Client: My target is a bacterial methylmalonyl-CoA epimerase. The site in question is mostly strands and loops, with both charged and hydrophobic side chains.

Target sequence: MLALDHVGIAVRHLSDAARVYETLLGLTITERYELPAEGVRIAFVRSGAVDLEFLEPVGDGGPLATFLATRGPGLHHVAFRVPDLKAALAAAVAGGATPVEPAPRRGARGSLIAFLHPSTAGGVLVELVER

Starting antibody Fv: VH: QVQLVQSGAEVKKPGASVKVSCKASGYTFTDHGLNWMRQAPGQGLEWMGWINPNNGKATYADKFQGRVTFTLDTSISTAYMELSRLRSDDTAVYYCARDFDELGSSTPDKWGQGTLVTVSS VL: DVVMTQSPLSLPVTLGQPASISCRSSQSLLSGFGKNYLHWYLQKPGQSPQLLIYLASNRAWGVPDRFSGSGSGTDFTLKISRVEAEDVGVYYCMQNLYLLDTFGQGTKLEIK

In silico complex, binder last:
Amino acid sequence: MLALDHVGIAVRHLSDAARVYETLLGLTITERYELPAEGVRIAFVRSGAVDLEFLEPVGDGGPLATFLATRGPGLHHVAFRVPDLKAALAAAVAGGATPVEPAPRRGARGSLIAFLHPSTAGGVLVELVER
Amino acid sequence: QVQLVQSGAEVKKPGASVKVSCKASGYTFTDHGLNWMRQAPGQGLEWMGWINPNNGKATYADKFQGRVTFTLDTSISTAYMELSRLRSDDTAVYYCARDFDELGSSTPDKWGQGTLVTVSS
Amino acid sequence: DVVMTQSPLSLPVTLGQPASISCRSSQSLLSGFGKNYLHWYLQKPGQSPQLLIYLASNRAWGVPDRFSGSGSGTDFTLKISRVEAEDVGVYYCMQNLYLLDTFGQGTKLEIK
């Protein structure tokens, strides 16, 4: 059984997420990052064993800004933890999933990651993370 | 002051094994993946593989699959690379390097000083 | 494996003049998310490699602004606007979009 690792949520401003998740729901922002070359600010909230990853665009021109312009704020991606990413990706592709990138690559915190295109997951970007 | 300090130079005969250590300090060891590279004398850099410090699972370049093993001792923030069945063309400087996770790049930014391994009969 | 091809392999430059190094990849390094997983390193004589540029165009911490990276897909360029004596060494491009990282063969920059 795959565990949910985190959920990515696009927001116009991180303060919108703070209002809802900290003020209204009593959760705690545990980390913040500014990544200007990626065009994003990020905040994490721990909810039980799962992180919520809030994504605010910096500037007008990146993929996250395009997401917000076309779809508005909301769920951006879901990430599932897998014990063996190469095997999990191969099984997903054999089952008809389309990867977004040609191969697994290294991700944050010593992870290995891959993404499944939303067209094969009911409109949701799915991340597989090995960590 | 991130540091990766490697074990000292070694001289080996063909057919032997070598184990190079890499001790990390100045950061949380389990927050960054660790790479191993080598560089033969007068030659370019060659990636050998990478290890996840959280679960100890390694990815090896095809060329080294079956001859190299990466291990960790997280209690002392130390990684090890063991290369077996040494040949003269394994003579190289071996480097460890941690991944830099800024901007999702996951590229080696801090490198150890290198360990010269000489394989000669 | 993704093959990374640098040119020139030897680059003599007069102090204070610009320098340019080309890197070509056998596969596109532009991810489905719009990032180019191409990085540049400098190995000064007798030293370990140091990161100069990551994700094609971002300078690593402490790297002078005379270094710039550009390009997308399969063709990338590192530029030094005015070469200084401390820039001597071997420059490598590297990709990590594909699981098995690969380096270019290196470009040796020398002062003539």

Consultant: All structures and binding effects here come from a computer model, not from measurement. Numbering runs sequentially along each chain, and each variant is compared with the parent, meaning the best design so far.

Client: Is proline in place of heavy Asp99, in CDR-H3, predicted to be tolerated?

Consultant: The starting design has no reliable pose, so the aspartate's contacts are unknown. Predicted affinity falls with proline. This variant cannot be placed either, leaving the cause open.

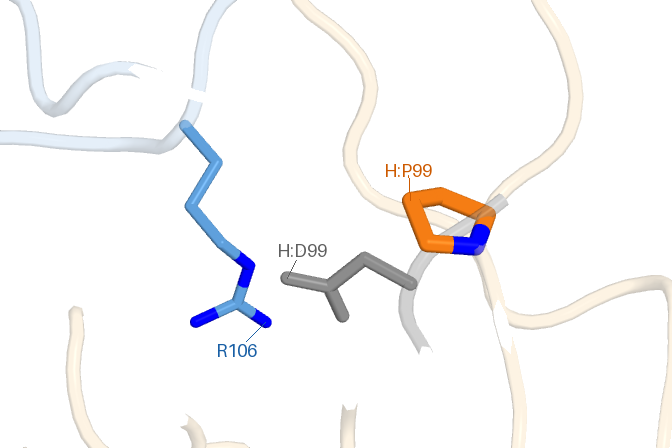
Proline in place of heavy Asp99 near target Arg106, with the old side chain gray, the new one orange and the target blue. Here and below, any dashes link polar atoms that lie close in one sampled model; a bond that most other predictions lack is treated as absent in the text.

Client: Is tyrosine in place of light Leu97, in CDR-L3, modelled as stronger or weaker?

Consultant: Neither; predicted binding is about equivalent. Neither version docks convincingly, and the starting design remains the parent.

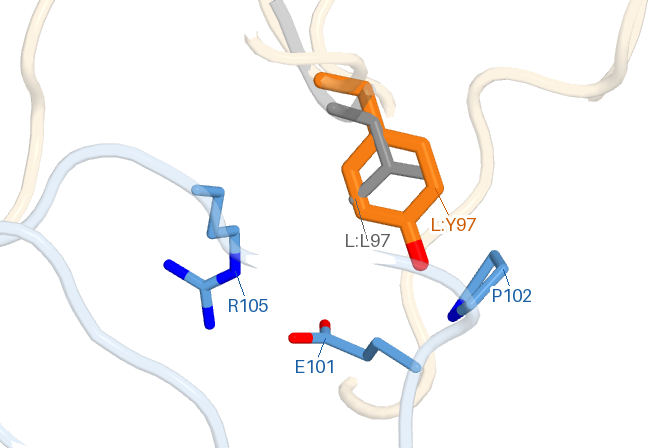
Tyrosine in place of light Leu97, with target Glu101, Pro102 and Arg105.

Client: Should we expect improvement from threonine in place of light Phe33, in CDR-L1?

Consultant: No, expect a decline. There is still no trustworthy pose to explain it, and phenylalanine stays.

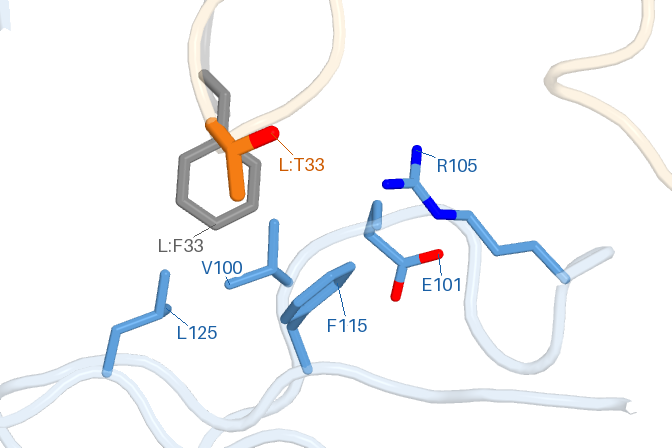
Threonine in place of light Phe33, with target Glu101, Phe115 and Leu125.

Client: Does leucine in place of heavy Glu102, in CDR-H3, preserve predicted affinity?

Consultant: Yes, predicted affinity even improves, and this becomes the parent. A defined pose emerges, with the leucine against target Glu38. Removing a negative charge beside that acidic residue plausibly relieves repulsion.

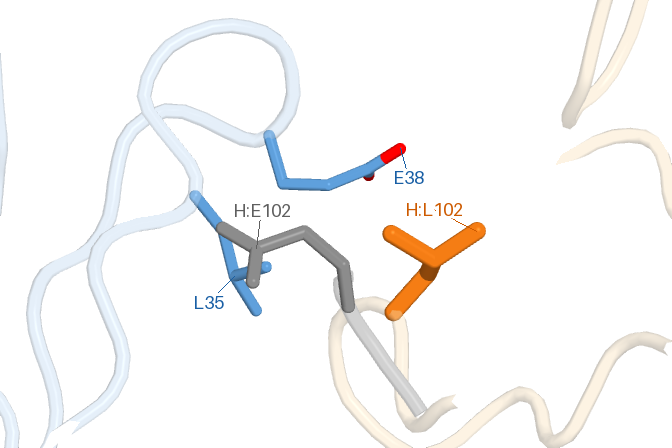
Leucine in place of heavy Glu102 near target Leu35 and Glu38, with the old binder laid onto the new pose.

Client: Light Tyr37, in CDR-L1, hydrogen-bonds to target Glu101 and Arg105 and rests against that arginine. Is predicted binding stronger or weaker with glutamine in its place?

Consultant: Far weaker in the model, so tyrosine stays. The pose becomes uncertain, suggesting that a flexible polar amide cannot replace the ring's packing.

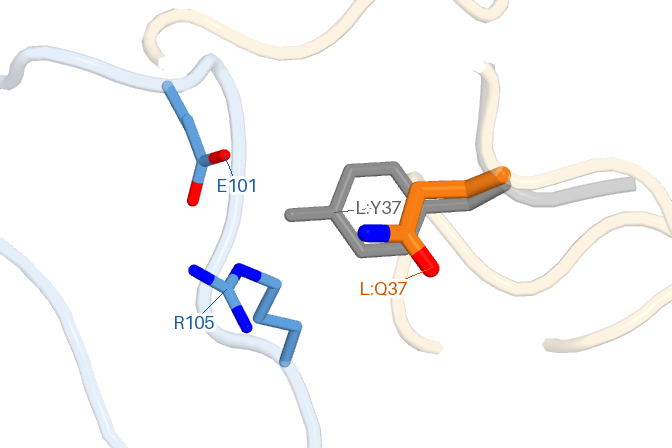
Glutamine in place of light Tyr37, with target Glu101 and Arg105.

Client: Heavy Leu103, in CDR-H3, touches target Glu38 and Val40. Should isoleucine in its place help?

Consultant: No, expect a decline, and leucine is retained. The variant has no dependable pose. Isoleucine branches closer to the backbone, which may fit this loop poorly.

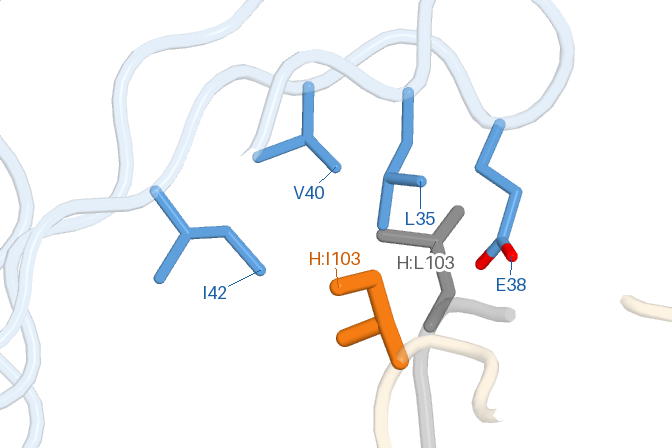
Isoleucine in place of heavy Leu103, with target Leu35, Glu38, Val40 and Ile42.

Client: Is tyrosine in place of that same Leu103 tolerated together with tyrosine in place of heavy Phe100, a CDR-H3 residue with no lasting target contact?

Consultant: Yes, with predicted affinity about unchanged, so neither is adopted. Heavy Tyr100 still finds no steady partner, while Tyr103 keeps leucine's contacts and adds target Ile42 and Leu55. That wider reach brings the pair no net benefit.

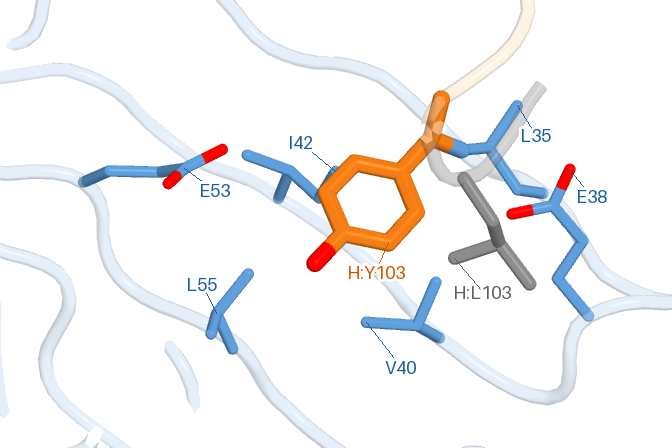
Tyrosine in place of heavy Leu103, with target Glu38, Val40, Ile42 and Leu55.

Client: Heavy Thr30, in CDR-H1, grazes target Arg109. Does glutamine in its place give stronger or weaker predicted binding?

Consultant: Neither, so the parent stands. Glutamine also just brushes Arg109, probably too peripherally to matter. A backbone hydrogen bond appears between heavy Asp31 and target Gly110, without evident gain.

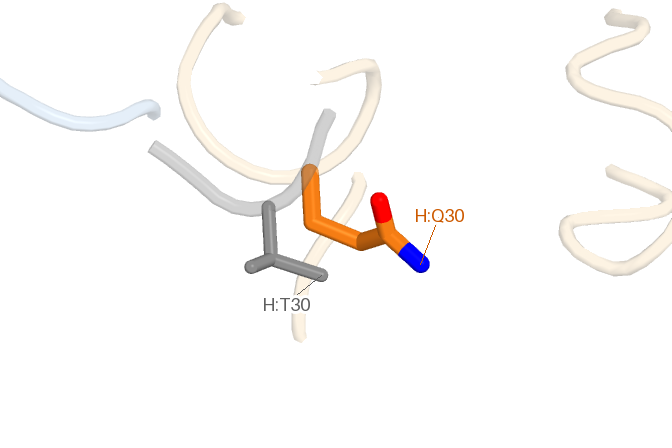
Glutamine in place of heavy Thr30, with no target residue close enough to draw.

Client: Should we expect a gain from isoleucine in place of heavy Phe100, which has no steady partner on the target?

Consultant: No, expect no meaningful change, and phenylalanine stays. Isoleucine does not engage the target either, which may explain the indifference, although light Tyr54 gains a hydrogen bond to the backbone of target Ala37.

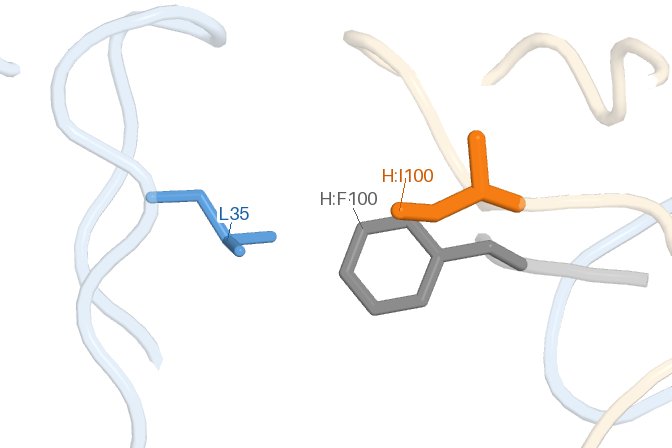
Isoleucine in place of heavy Phe100, with target Leu35.

Client: Heavy Gly104, in CDR-H3, makes a backbone hydrogen bond to target Arg105, and light Leu97 lies against target Glu101 and Pro102. Are tyrosine in place of Gly104 and methionine in place of Leu97 tolerated together?

Consultant: Yes, and computed affinity rises, so both carry forward. Tyrosine keeps the backbone bond and reaches target Ile113 and Phe115, while methionine retains only Glu101. Heavy Asn52 now meets target Gly110, heavy Asp101 bonds to the backbone of target Arg109, and heavy Leu103 shifts its packing from target Glu38 to Leu35. Hydrogen bonds from heavy Ser106 to target Arg106 and light Ser31 to target Glu101 disappear. Covering hydrophobic surface with the new ring is a plausible explanation, but neither substitution can be credited alone.

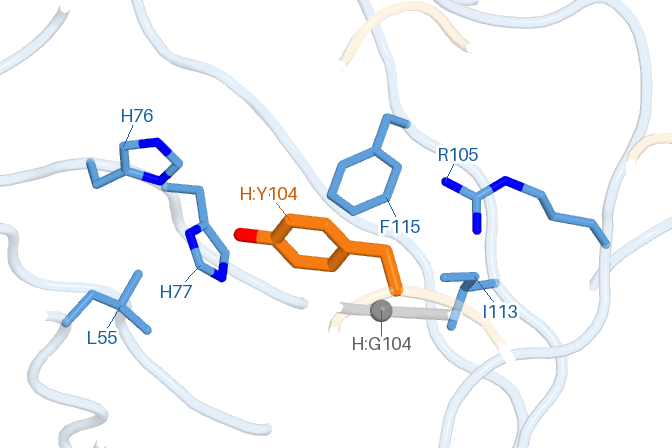
Tyrosine in place of heavy Gly104, with target Arg105, Ile113 and Phe115.

Client: Heavy Ser105, in CDR-H3, skims the target strand from Arg105 to Ala108. Is alanine in its place predicted to bind more strongly or more weakly?

Consultant: The prediction is weaker, so serine stays. Alanine lightly touches target Glu38, Arg105 and Arg106. Heavy Pro53, Asp99 and Leu102 gain contacts, but heavy Asn52 loses its packing with target Gly110, as does heavy Leu103 with target Leu35 and Val40. The loop seems to settle less favorably.

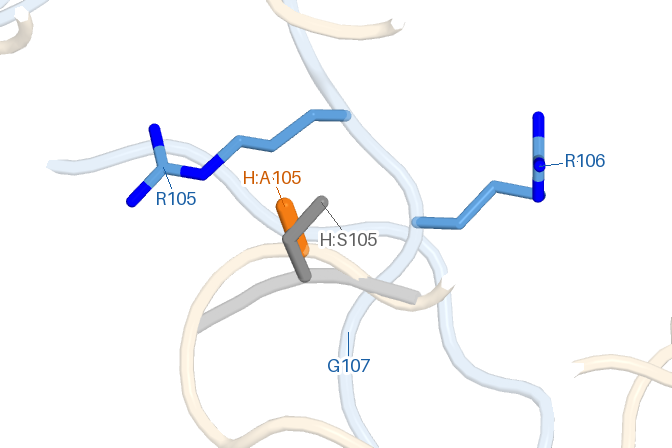
Alanine in place of heavy Ser105, with target Arg105, Arg106 and Gly107.

Client: In this parent, light Tyr37 simply leans on target Arg105. Should methionine in its place improve the binder?

Consultant: Yes, improvement is expected, and this becomes the parent. The contacts do not explain it: methionine scarcely reaches Arg105, heavy Leu103 loses target Val40, and light Tyr98 loses target Pro102. Given glutamine's result in an earlier parent, the position may prefer a largely hydrophobic side chain.

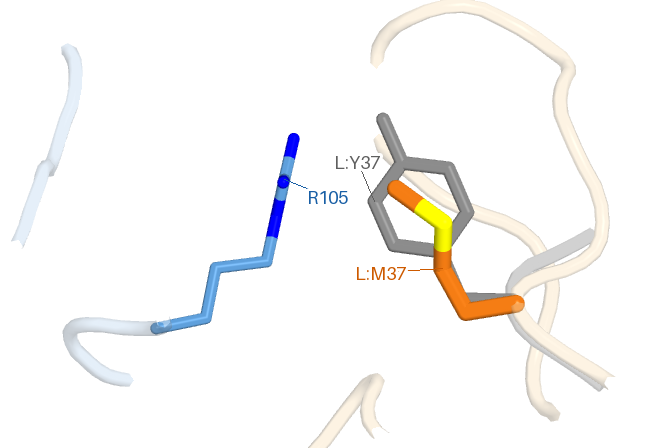
Methionine in place of light Tyr37, with target Arg105.

Client: Heavy Leu103 now sits against target Leu35 and Ile42, its backbone hydrogen-bonded to Glu38. Is phenylalanine tolerated in its place?

Consultant: No, predicted affinity drops, and leucine stays. Phenylalanine keeps the bond and contacts target Glu38, Val40, Ile42 and Leu55, but not Leu35. Heavy Leu102 also gains packing with Glu38. With isoleucine worse and the tyrosine pair neutral, shape seems to matter more here than reach.

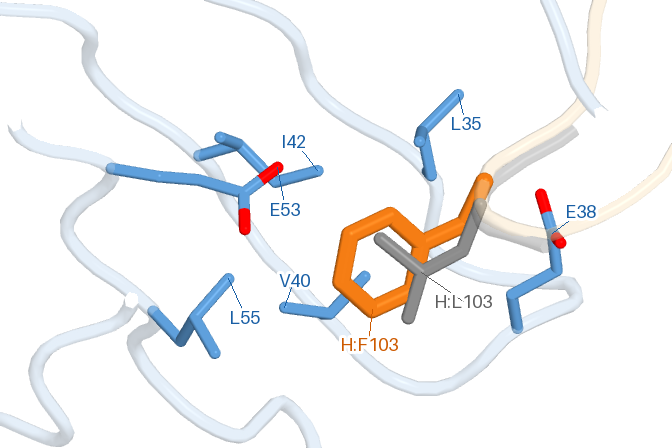
Phenylalanine in place of heavy Leu103, with target Leu35, Glu38, Val40, Ile42 and Leu55.

Client: Light Asp101, in CDR-L3, forms a salt bridge with target Arg106. Is the variant with threonine in its place modelled as stronger or weaker?

Consultant: Much weaker by prediction, so aspartate is kept. No reliable pose remains. Neutral threonine cannot balance the arginine's charge, which suggests the bridge anchors the interface.

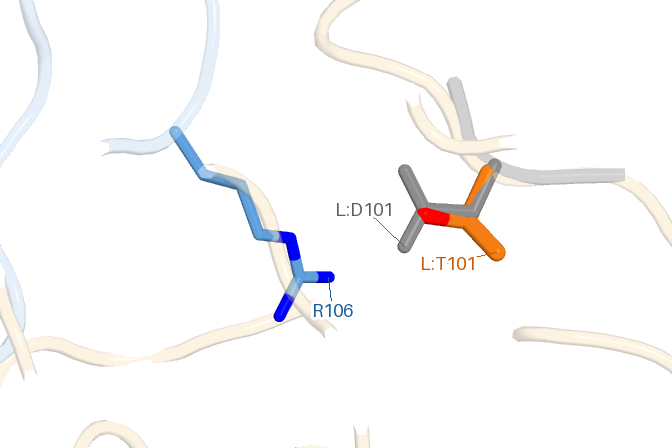
Threonine in place of light Asp101 near target Arg106, with the variant laid onto the earlier design's pose.

Client: Should we expect improvement from glycine in place of heavy Ser105, which still skims target Arg105 through Ala108?

Consultant: Yes, expect improvement, and glycine is adopted. It brushes the same residues, while light Met97 gains packing against target Arg105. Since alanine fared worse than serine, smaller size alone is an unlikely reason. Glycine may allow a backbone shape that both others resist.

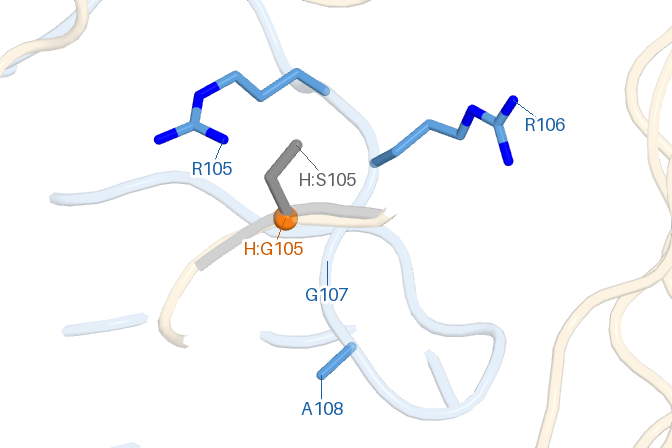
Glycine in place of heavy Ser105, with target Arg105, Arg106, Gly107 and Ala108.

Client: Which design comes out best overall?

Consultant: The one carrying heavy Leu102, Tyr104 and Gly105 with light Met37 and Met97. It is predicted to bind far better than the start, though confidence in its interface is moderate.

Final sequence: VH: QVQLVQSGAEVKKPGASVKVSCKASGYTFTDHGLNWMRQAPGQGLEWMGWINPNNGKATYADKFQGRVTFTLDTSISTAYMELSRLRSDDTAVYYCARDFDLLYGSTPDKWGQGTLVTVSS VL: DVVMTQSPLSLPVTLGQPASISCRSSQSLLSGFGKNMLHWYLQKPGQSPQLLIYLASNRAWGVPDRFSGSGSGTDFTLKISRVEAEDVGVYYCMQNMYLLDTFGQGTKLEIK

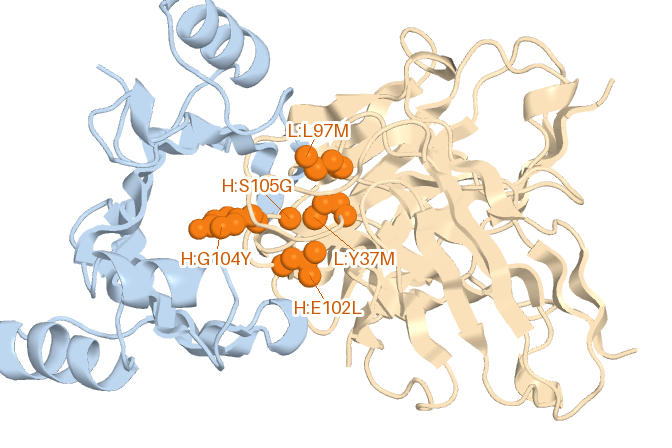
The whole final complex, with the target pale blue, the binder pale orange and side chains that differ from the start as orange spheres.

Client: What does this target want from a binder?

Consultant: The predictions favor surrounding target Arg106 with salt bridges from light Asp101 and heavy Asp99, a hydrogen bond from heavy Asn35, and the ring of heavy Trp50. Heavy Lys57 adds a salt bridge to target Glu130. Hydrophobic surface takes matching side chains: heavy Tyr104 and light Phe33 on target Phe115, and heavy Leu103 on target Leu35.

They also favor leucine over glutamate at heavy 102, glycine at heavy 105 and methionine at light 37. Avoid removing the aspartates facing target Arg106, or putting threonine at light 33, glutamine at light 37 or alanine at heavy 105. At heavy 103, keep leucine, since neither different branching nor a larger ring improves predicted binding.